Q: What surface of the target does the binder cover? The target is a phasin domain-containing protein from Phyllobacterium, and the binder is a nanobody.

Target: MAIDWITTLQEQADFATQIAEDVNQTLDLPDLTPGQASRLYRTVEQGAQTFDRIIDEMEQHDLDVSLTAAAETIADVWTNLSVATANKVRVLQGLAPIEFPRSKDEA

Starting nanobody: QLQLVESGGGLVQAGGSMRLSCAASGFGLILEMGWHRQAPGKQRELVAKITLFSIDYDDSVKGRFTISRDNTKNTVYLQMNSLKVEDTAVYYCAAFSVLSPDGELYWGQGTQVTVSS

Computed backbone of the complex, before any changes:
């Protein structure tokens, strides 16, 4: 392994995939409460923030095109989960879903 | 059906080591797993917990105990080194999932750890 970043990104991809499966199954539960959905949203946001910190560190040390592409794929997983969970909270609270992306990149 | 199955307790000499395991089944997304302990006549106290993103230890066990989680994230381990008589307690596995009521943990049956001098 040329650097630790290949292993790190593989572990992050596996983690994001597992979380996505669990989140999507949870979002489909018919009796999910707004409090439970809010908990799920906060969990997804924490995962996204954790991954963002890993990418920030990677960009300071070693940037390979293949690593960048892998990181973008993982970031998209977190973004899709953030959108889905945020809208579930809104719908359960009687609000309309909001259009996305609503990331800071658009503001 | 929701289950937390603890294993690994028993009798050990002071300064020794022991490993506890806890396997969860029937939970949805588990946000936190960990270990609490209760000595006779004392309140149950947190020992160590692992979330999806962090690990936290009670100050009394830092550097001696290590919590870890398997690849499925449904089994947690507590490696206990440099055990002291004061570590004697019933150790309970606890889990908190996205579906848990706010502020409530699901508890295992407990496993006795006895540290003799």
């Amino acid at each position: 392994m040329a650097i630790d970043w290949i292993t790190t990104l593989q572990e992050q991809a596996d983690f994001a995939t597992q979380i996505a499966e669990d989140v999507n199954q949870t979002l489909d539960l018919p009796d999910l409460t707004p409090g439970q959905a809010s908990r799920l949203y906060r969990t997804v946001e924490q995962g996204a923030q954790t991954f963002d910190r890993i990418i920030d560190e990677m960009e300071q040390h070693d940037l390979d095109v293949s690593l960048t592409a892998a990181a973008e794929t993982i970031a998209d997983v977190w973004t899709n989960l953030s959108v889905a969970t945020a809208n579930k909270v809104r719908v359960l609270q009687g609000l309309a879903p909001i259009e996305f992306p609503r990331s800071k990149d658009e503001a | 059906q929701l289950q937390l199955v603890e294993s690994g307790g028993g009798l050990v000499q002071a300064g020794g080591s022991m490993r506890l395991s806890c396997a969860a089944s029937g939970f949805g997304l588990i946000l936190e797993m960990g270990w609490h302990r209760q000595a006779p006549g004392k309140q149950r106290e947190l020992v160590a917990k692992i979330t999806l993103f962090s690990i936290d230890y009670d100050d009394s066990v830092k550097g001696r105990f290590t919590i870890s989680r398997d690849n499925t994230k449904n089994t947690v381990y507590l490696q206990m080194n440099s055990l002291k008589v004061e570590d004697t307690a019933v150790y309970y596995c606890a889990a908190f999932s996205v579906l848990s009521p706010d502020g409530e943990l699901y508890w295992g049956q407990g496993t006795q750890v006895t540290v003799s001098s």

A: It covers a mostly helical surface where hydrophobic side chains lie among polar and charged ones. Every structure and binding outcome here is computed rather than measured. Residues are numbered sequentially along each chain, not by an antibody scheme.

Q: The starting nanobody is the incumbent, the design to beat. What does the mutation F53I in its CDR2 do?

A: Predicted affinity is much lower. The F53 ring rests against target F15, T43, Q46 and G47, whereas the isoleucine candidate has no reliable pose. The starting interface may depend on that broad ring.

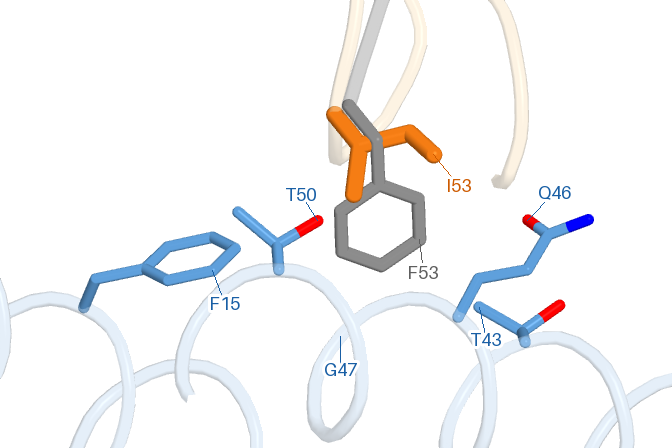
F53I is shown with the old side chain gray, the new one orange, and target F15, T43, Q46 and G47 blue. Dashes in these pictures mark polar contacts in a single prediction; a bond that most other predictions lack is treated as absent in the text.

Q: What about F53I with L29F in CDR1?

A: The pair is predicted to diminish binding sharply. Binder L29 originally lies against target D22, but the model cannot place this candidate with confidence. A larger side chain at 29 does not make up for F53I here.

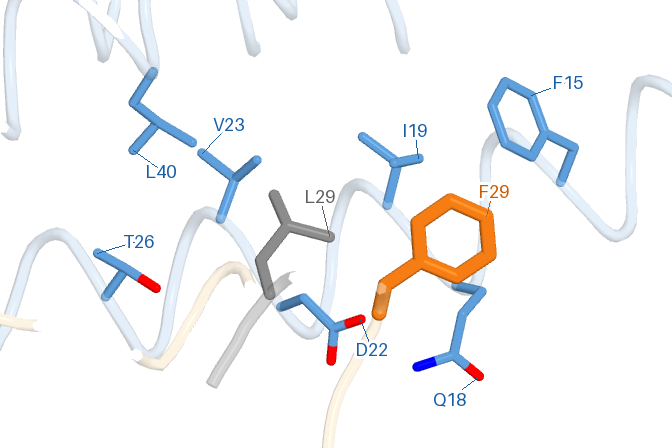
L29F is shown near target I19, D22, V23 and L40.

Q: And F53I with T51E, both in CDR2?

A: This candidate is far less likely to bind, by the model. Binder T51 has no consistent target contact, and installing glutamate there while replacing the F53 ring yields no dependable complex.

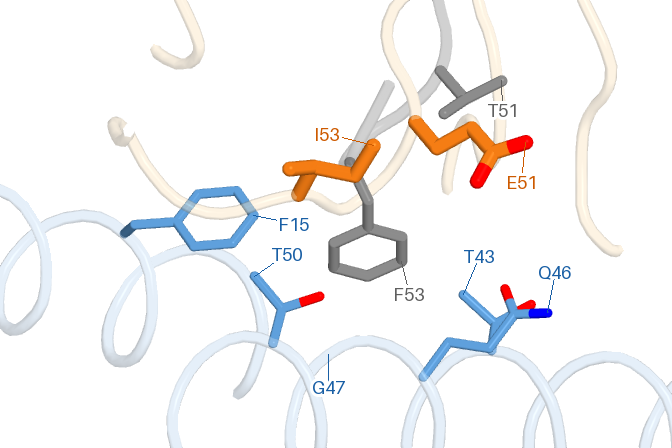
F53I and T51E appear with target F15, T43, Q46 and G47.

Q: How does F53Q fare?

A: Predicted affinity is far lower, and the pose is uncertain. Glutamine's polar amide is probably a poor substitute for a ring lying against target F15 and G47.

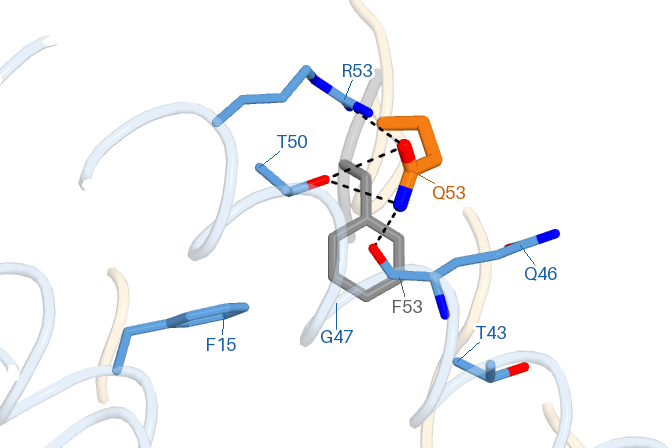
F53Q is shown beside target F15, T43, Q46 and G47.

Q: And F53E?

A: It is predicted to diminish binding greatly, again without a settled pose. Burying a carboxylate where the ring meets target F15 would likely cost favorable interactions with water.

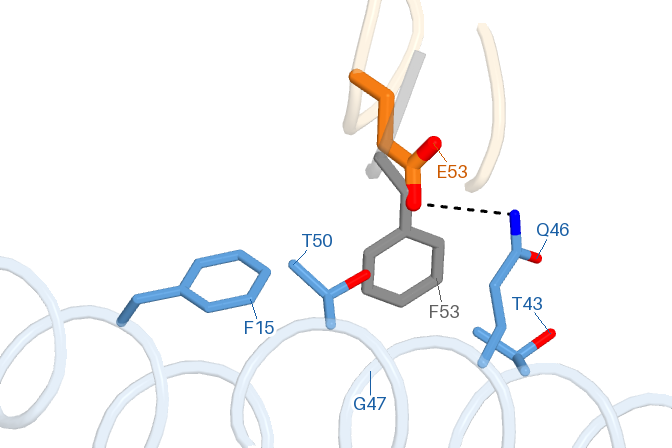
F53E appears beside target F15, T43, Q46 and G47.

Q: What happens with F53L plus D102Y in CDR3?

A: By the model, binding is much less likely. Binder D102 only grazes target R39, and leucine keeps position 53 hydrophobic, yet no convincing pose emerges. The effects of the two mutations cannot be separated.

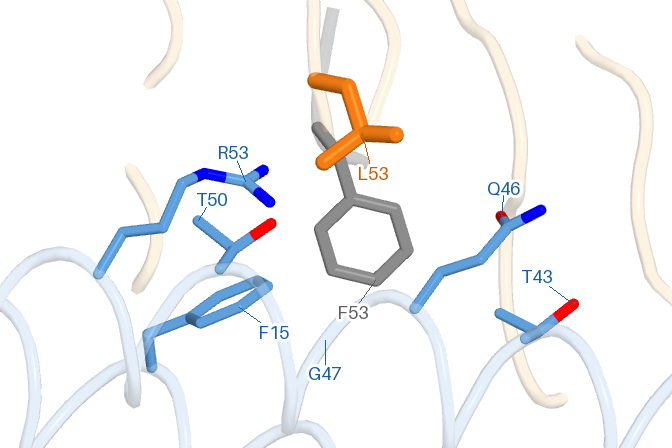
F53L is shown with target F15, T43, Q46 and G47.

Q: What about L29F together with T51E?

A: Predicted affinity is higher, and this candidate becomes the incumbent. Binder F29 keeps leucine's contact with target D22 and also reaches I19, L40 and T43. Binder E51, like the threonine, makes no consistent contact. The ring may bury more hydrophobic surface, though neither mutation is tested alone.

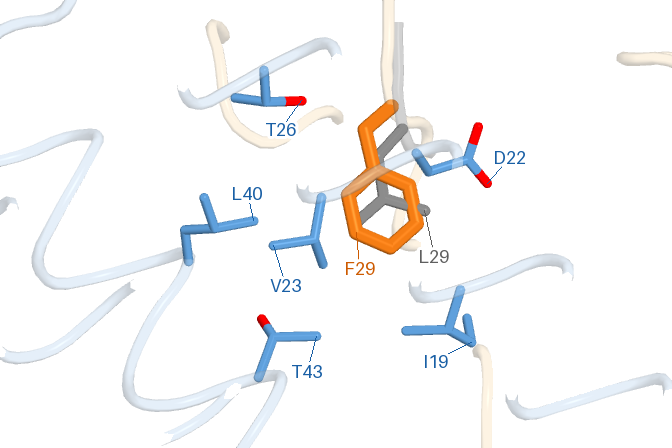
L29F appears among target I19, D22, L40 and T43.

Q: On that incumbent, what does F53I do with S97P in CDR3?

A: The pair is predicted to boost binding, and both mutations carry forward. Where F53 meets target F15, Q46 and G47, I53 gives up Q46 and adds T50, F51 and W78. Proline loses the backbone hydrogen bond from S97 to target R39 but may stiffen the loop.

Elsewhere, binder F29 trades target I19 and L40 for V23, binder L31 gains target L40, binder L52 gains target T43, and binder V98 loses target Q36. This rearrangement suggests that isoleucine's fit at 53 depends on the surrounding mutations.

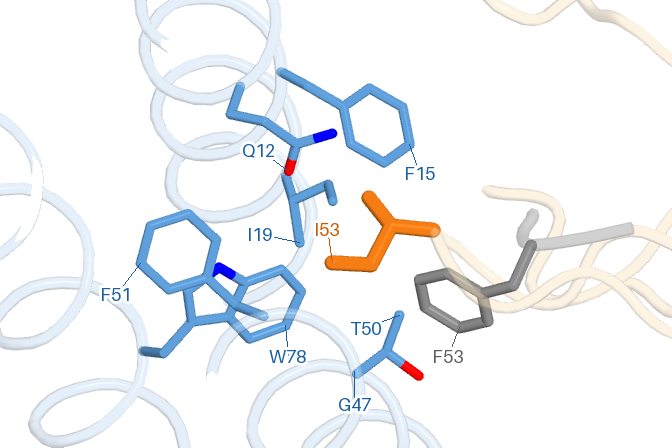
F53I is shown among target F15, G47, T50, F51 and W78.

Q: How does V98R in CDR3 compare?

A: Predicted affinity is much lower. Binder V98 nestles against target T26 and L40, and with arginine there is no reliable pose. A long, charged side chain probably fits poorly in that small, largely nonpolar space.

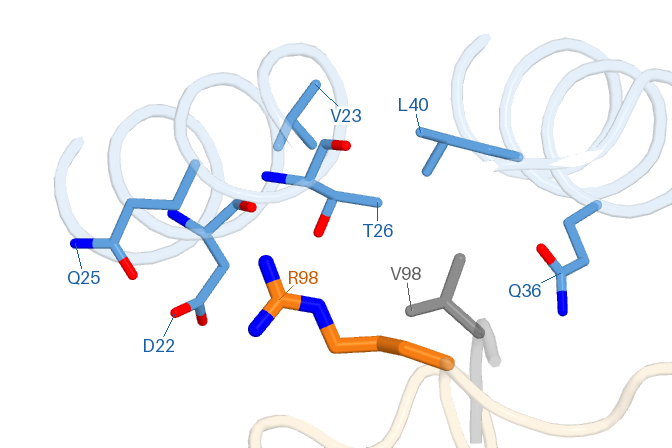
V98R is overlaid on the incumbent's pose near target T26, Q36 and L40.

Q: And F96L, in the same loop?

A: This candidate is more likely to bind, by the model, and takes over as incumbent. Binder F96 leans on target R39, while leucine hardly reaches it. The contacts do not explain the gain.

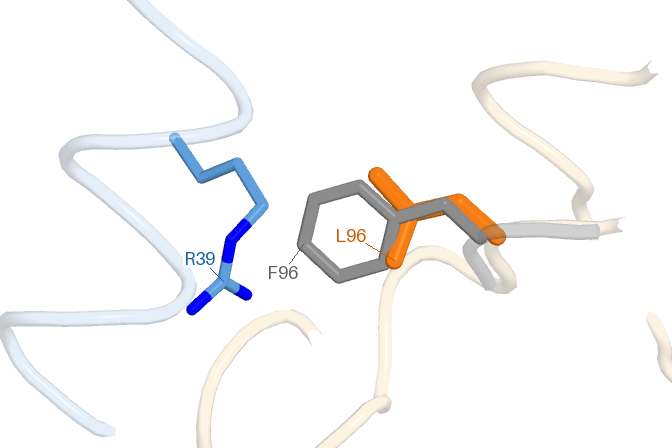
F96L is shown beside target R39.

Q: What about I53L with G103S in CDR3?

A: Predicted affinity is lower, so the incumbent stays. Leucine touches the same target residues as isoleucine, and binder position 103 skims target R39 either way.

Hydrogen bonds from binder E51 to target Q46 and from the binder's S100 backbone to target R39 disappear. Binder S54 gains one to Q46, while binder F29 and K73 pick up target I19 and F15, respectively. The exchange may be unfavorable, but neither mutation can be singled out.

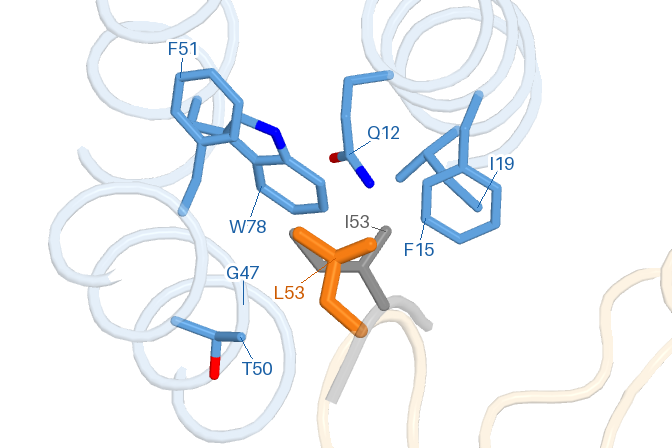
I53L appears among target F15, G47, T50, F51 and W78.

Q: And I53L with L31Y in CDR1?

A: Together they are predicted to diminish binding severely, leaving no trustworthy pose. Binder L31 fits against target R39, L40 and T43, where tyrosine may be too bulky. The previous candidate keeps a pose with L53, which casts suspicion on Y31 without isolating it.

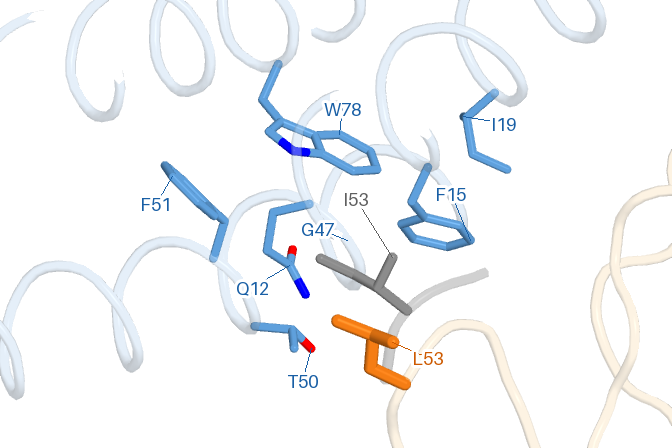
I53L is shown with target F15, T50, F51 and W78.

Q: What does D102E do in CDR3?

A: Predicted affinity is essentially unchanged, and the incumbent remains. Either acidic side chain only brushes target R39, so the extra length seems to add little.

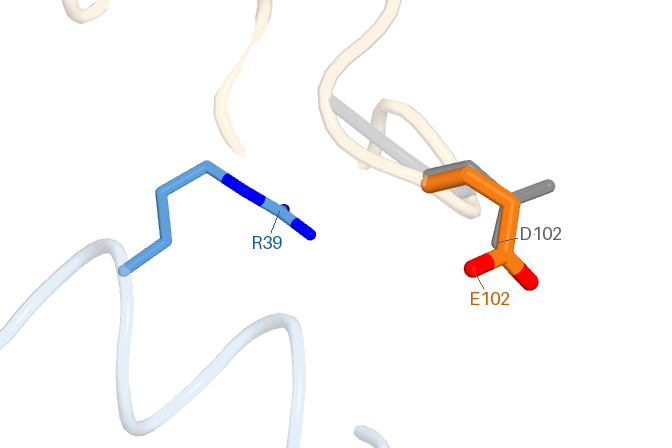
D102E appears next to target R39.

Q: How about L31Y with L52F in CDR2?

A: The model makes this candidate far less likely to bind and cannot settle on its placement. In the incumbent, L52 sits among target I19, T43, V44 and W78, and L31 also meets target T43. Rings may overcrowd these neighboring sites, though each mutation's share is unknown.

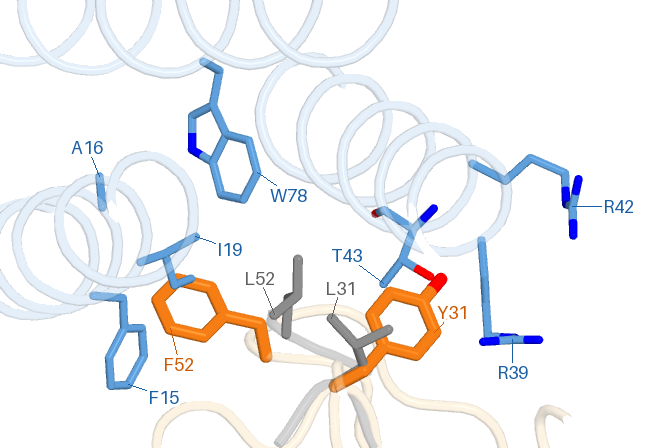
L52F and L31Y are overlaid on the incumbent's pose near target I19, R39, T43 and W78.

Q: And I53L with S100R in CDR3?

A: This pair is predicted to diminish binding and is not kept. L53 retains isoleucine's target partners, and R100 preserves serine's backbone hydrogen bond to target R39. Binder F29 gains target I19 and binder L52 gains target F15, but binder S54 loses its hydrogen bond to target T50. That loss, leucine's different shape or added positive charge near R39 could be responsible.

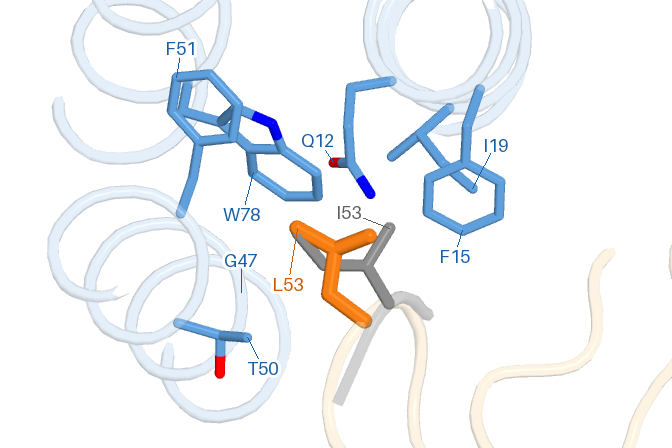
I53L is drawn with target F15, I19, T50 and W78.

Q: What about F29R with P101D in CDR3?

A: Predicted affinity is far lower, with no dependable pose. Binder F29 covers target D22 and V23, while binder P101 lightly touches target Q36 and R39. Both new charges look complementary to nearby target residues, but losing the ring's packing or proline's rigidity may outweigh any attraction.

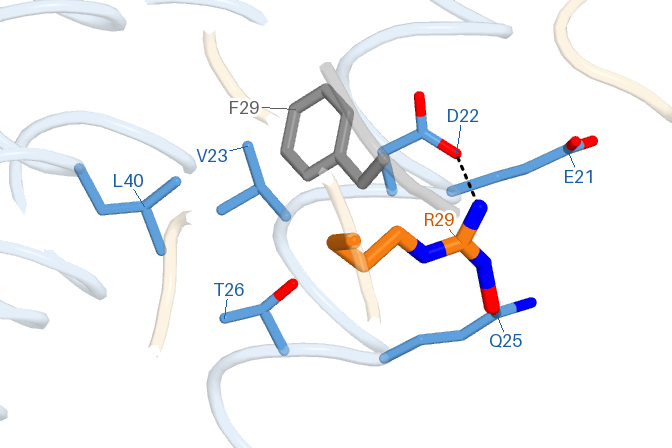
F29R is shown near target E21, D22, V23 and T26.

Q: Which design is best overall?

A: It is the one carrying L29F, T51E, F53I, F96L and S97P, whose predicted affinity is much higher than the starting nanobody's.

Its sequence: QLQLVESGGGLVQAGGSMRLSCAASGFGFILEMGWHRQAPGKQRELVAKIELISIDYDDSVKGRFTISRDNTKNTVYLQMNSLKVEDTAVYYCAALPVLSPDGELYWGQGTQVTVSS

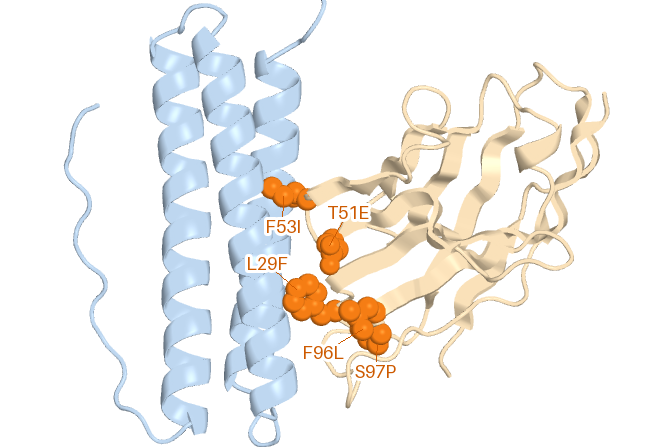
The whole final complex shows the target in pale blue and the binder in pale orange, with side chains that differ from the start as orange spheres.

Q: What does this target want from a binder?

A: The predictions favor hydrophobic side chains of fitting size along its helices. In CDR2, L52 and I53 cover the patch around target F15, I19, V44, F51 and W78, although isoleucine is favored only alongside F29, E51 and P97. In CDR1, aromatic F29 lies over target D22 and V23, and aliphatic L31 meets target R39, L40 and T43. In CDR3, compact V98 fits target T26 and L40, L99 meets the target's own L29, and leucine is preferred to phenylalanine at 96.

Hydrogen bonds complete the modelled interface, from binder E51 and S54 to target Q46 and T50, and from the backbone of binder L99 and S100 to target Q36 and R39.

The predictions argue against glutamine or glutamate at binder position 53 and arginine at 98. On weaker evidence from paired mutations, they also disfavor rings at 31 and 52, leucine at 53 and arginine at 29.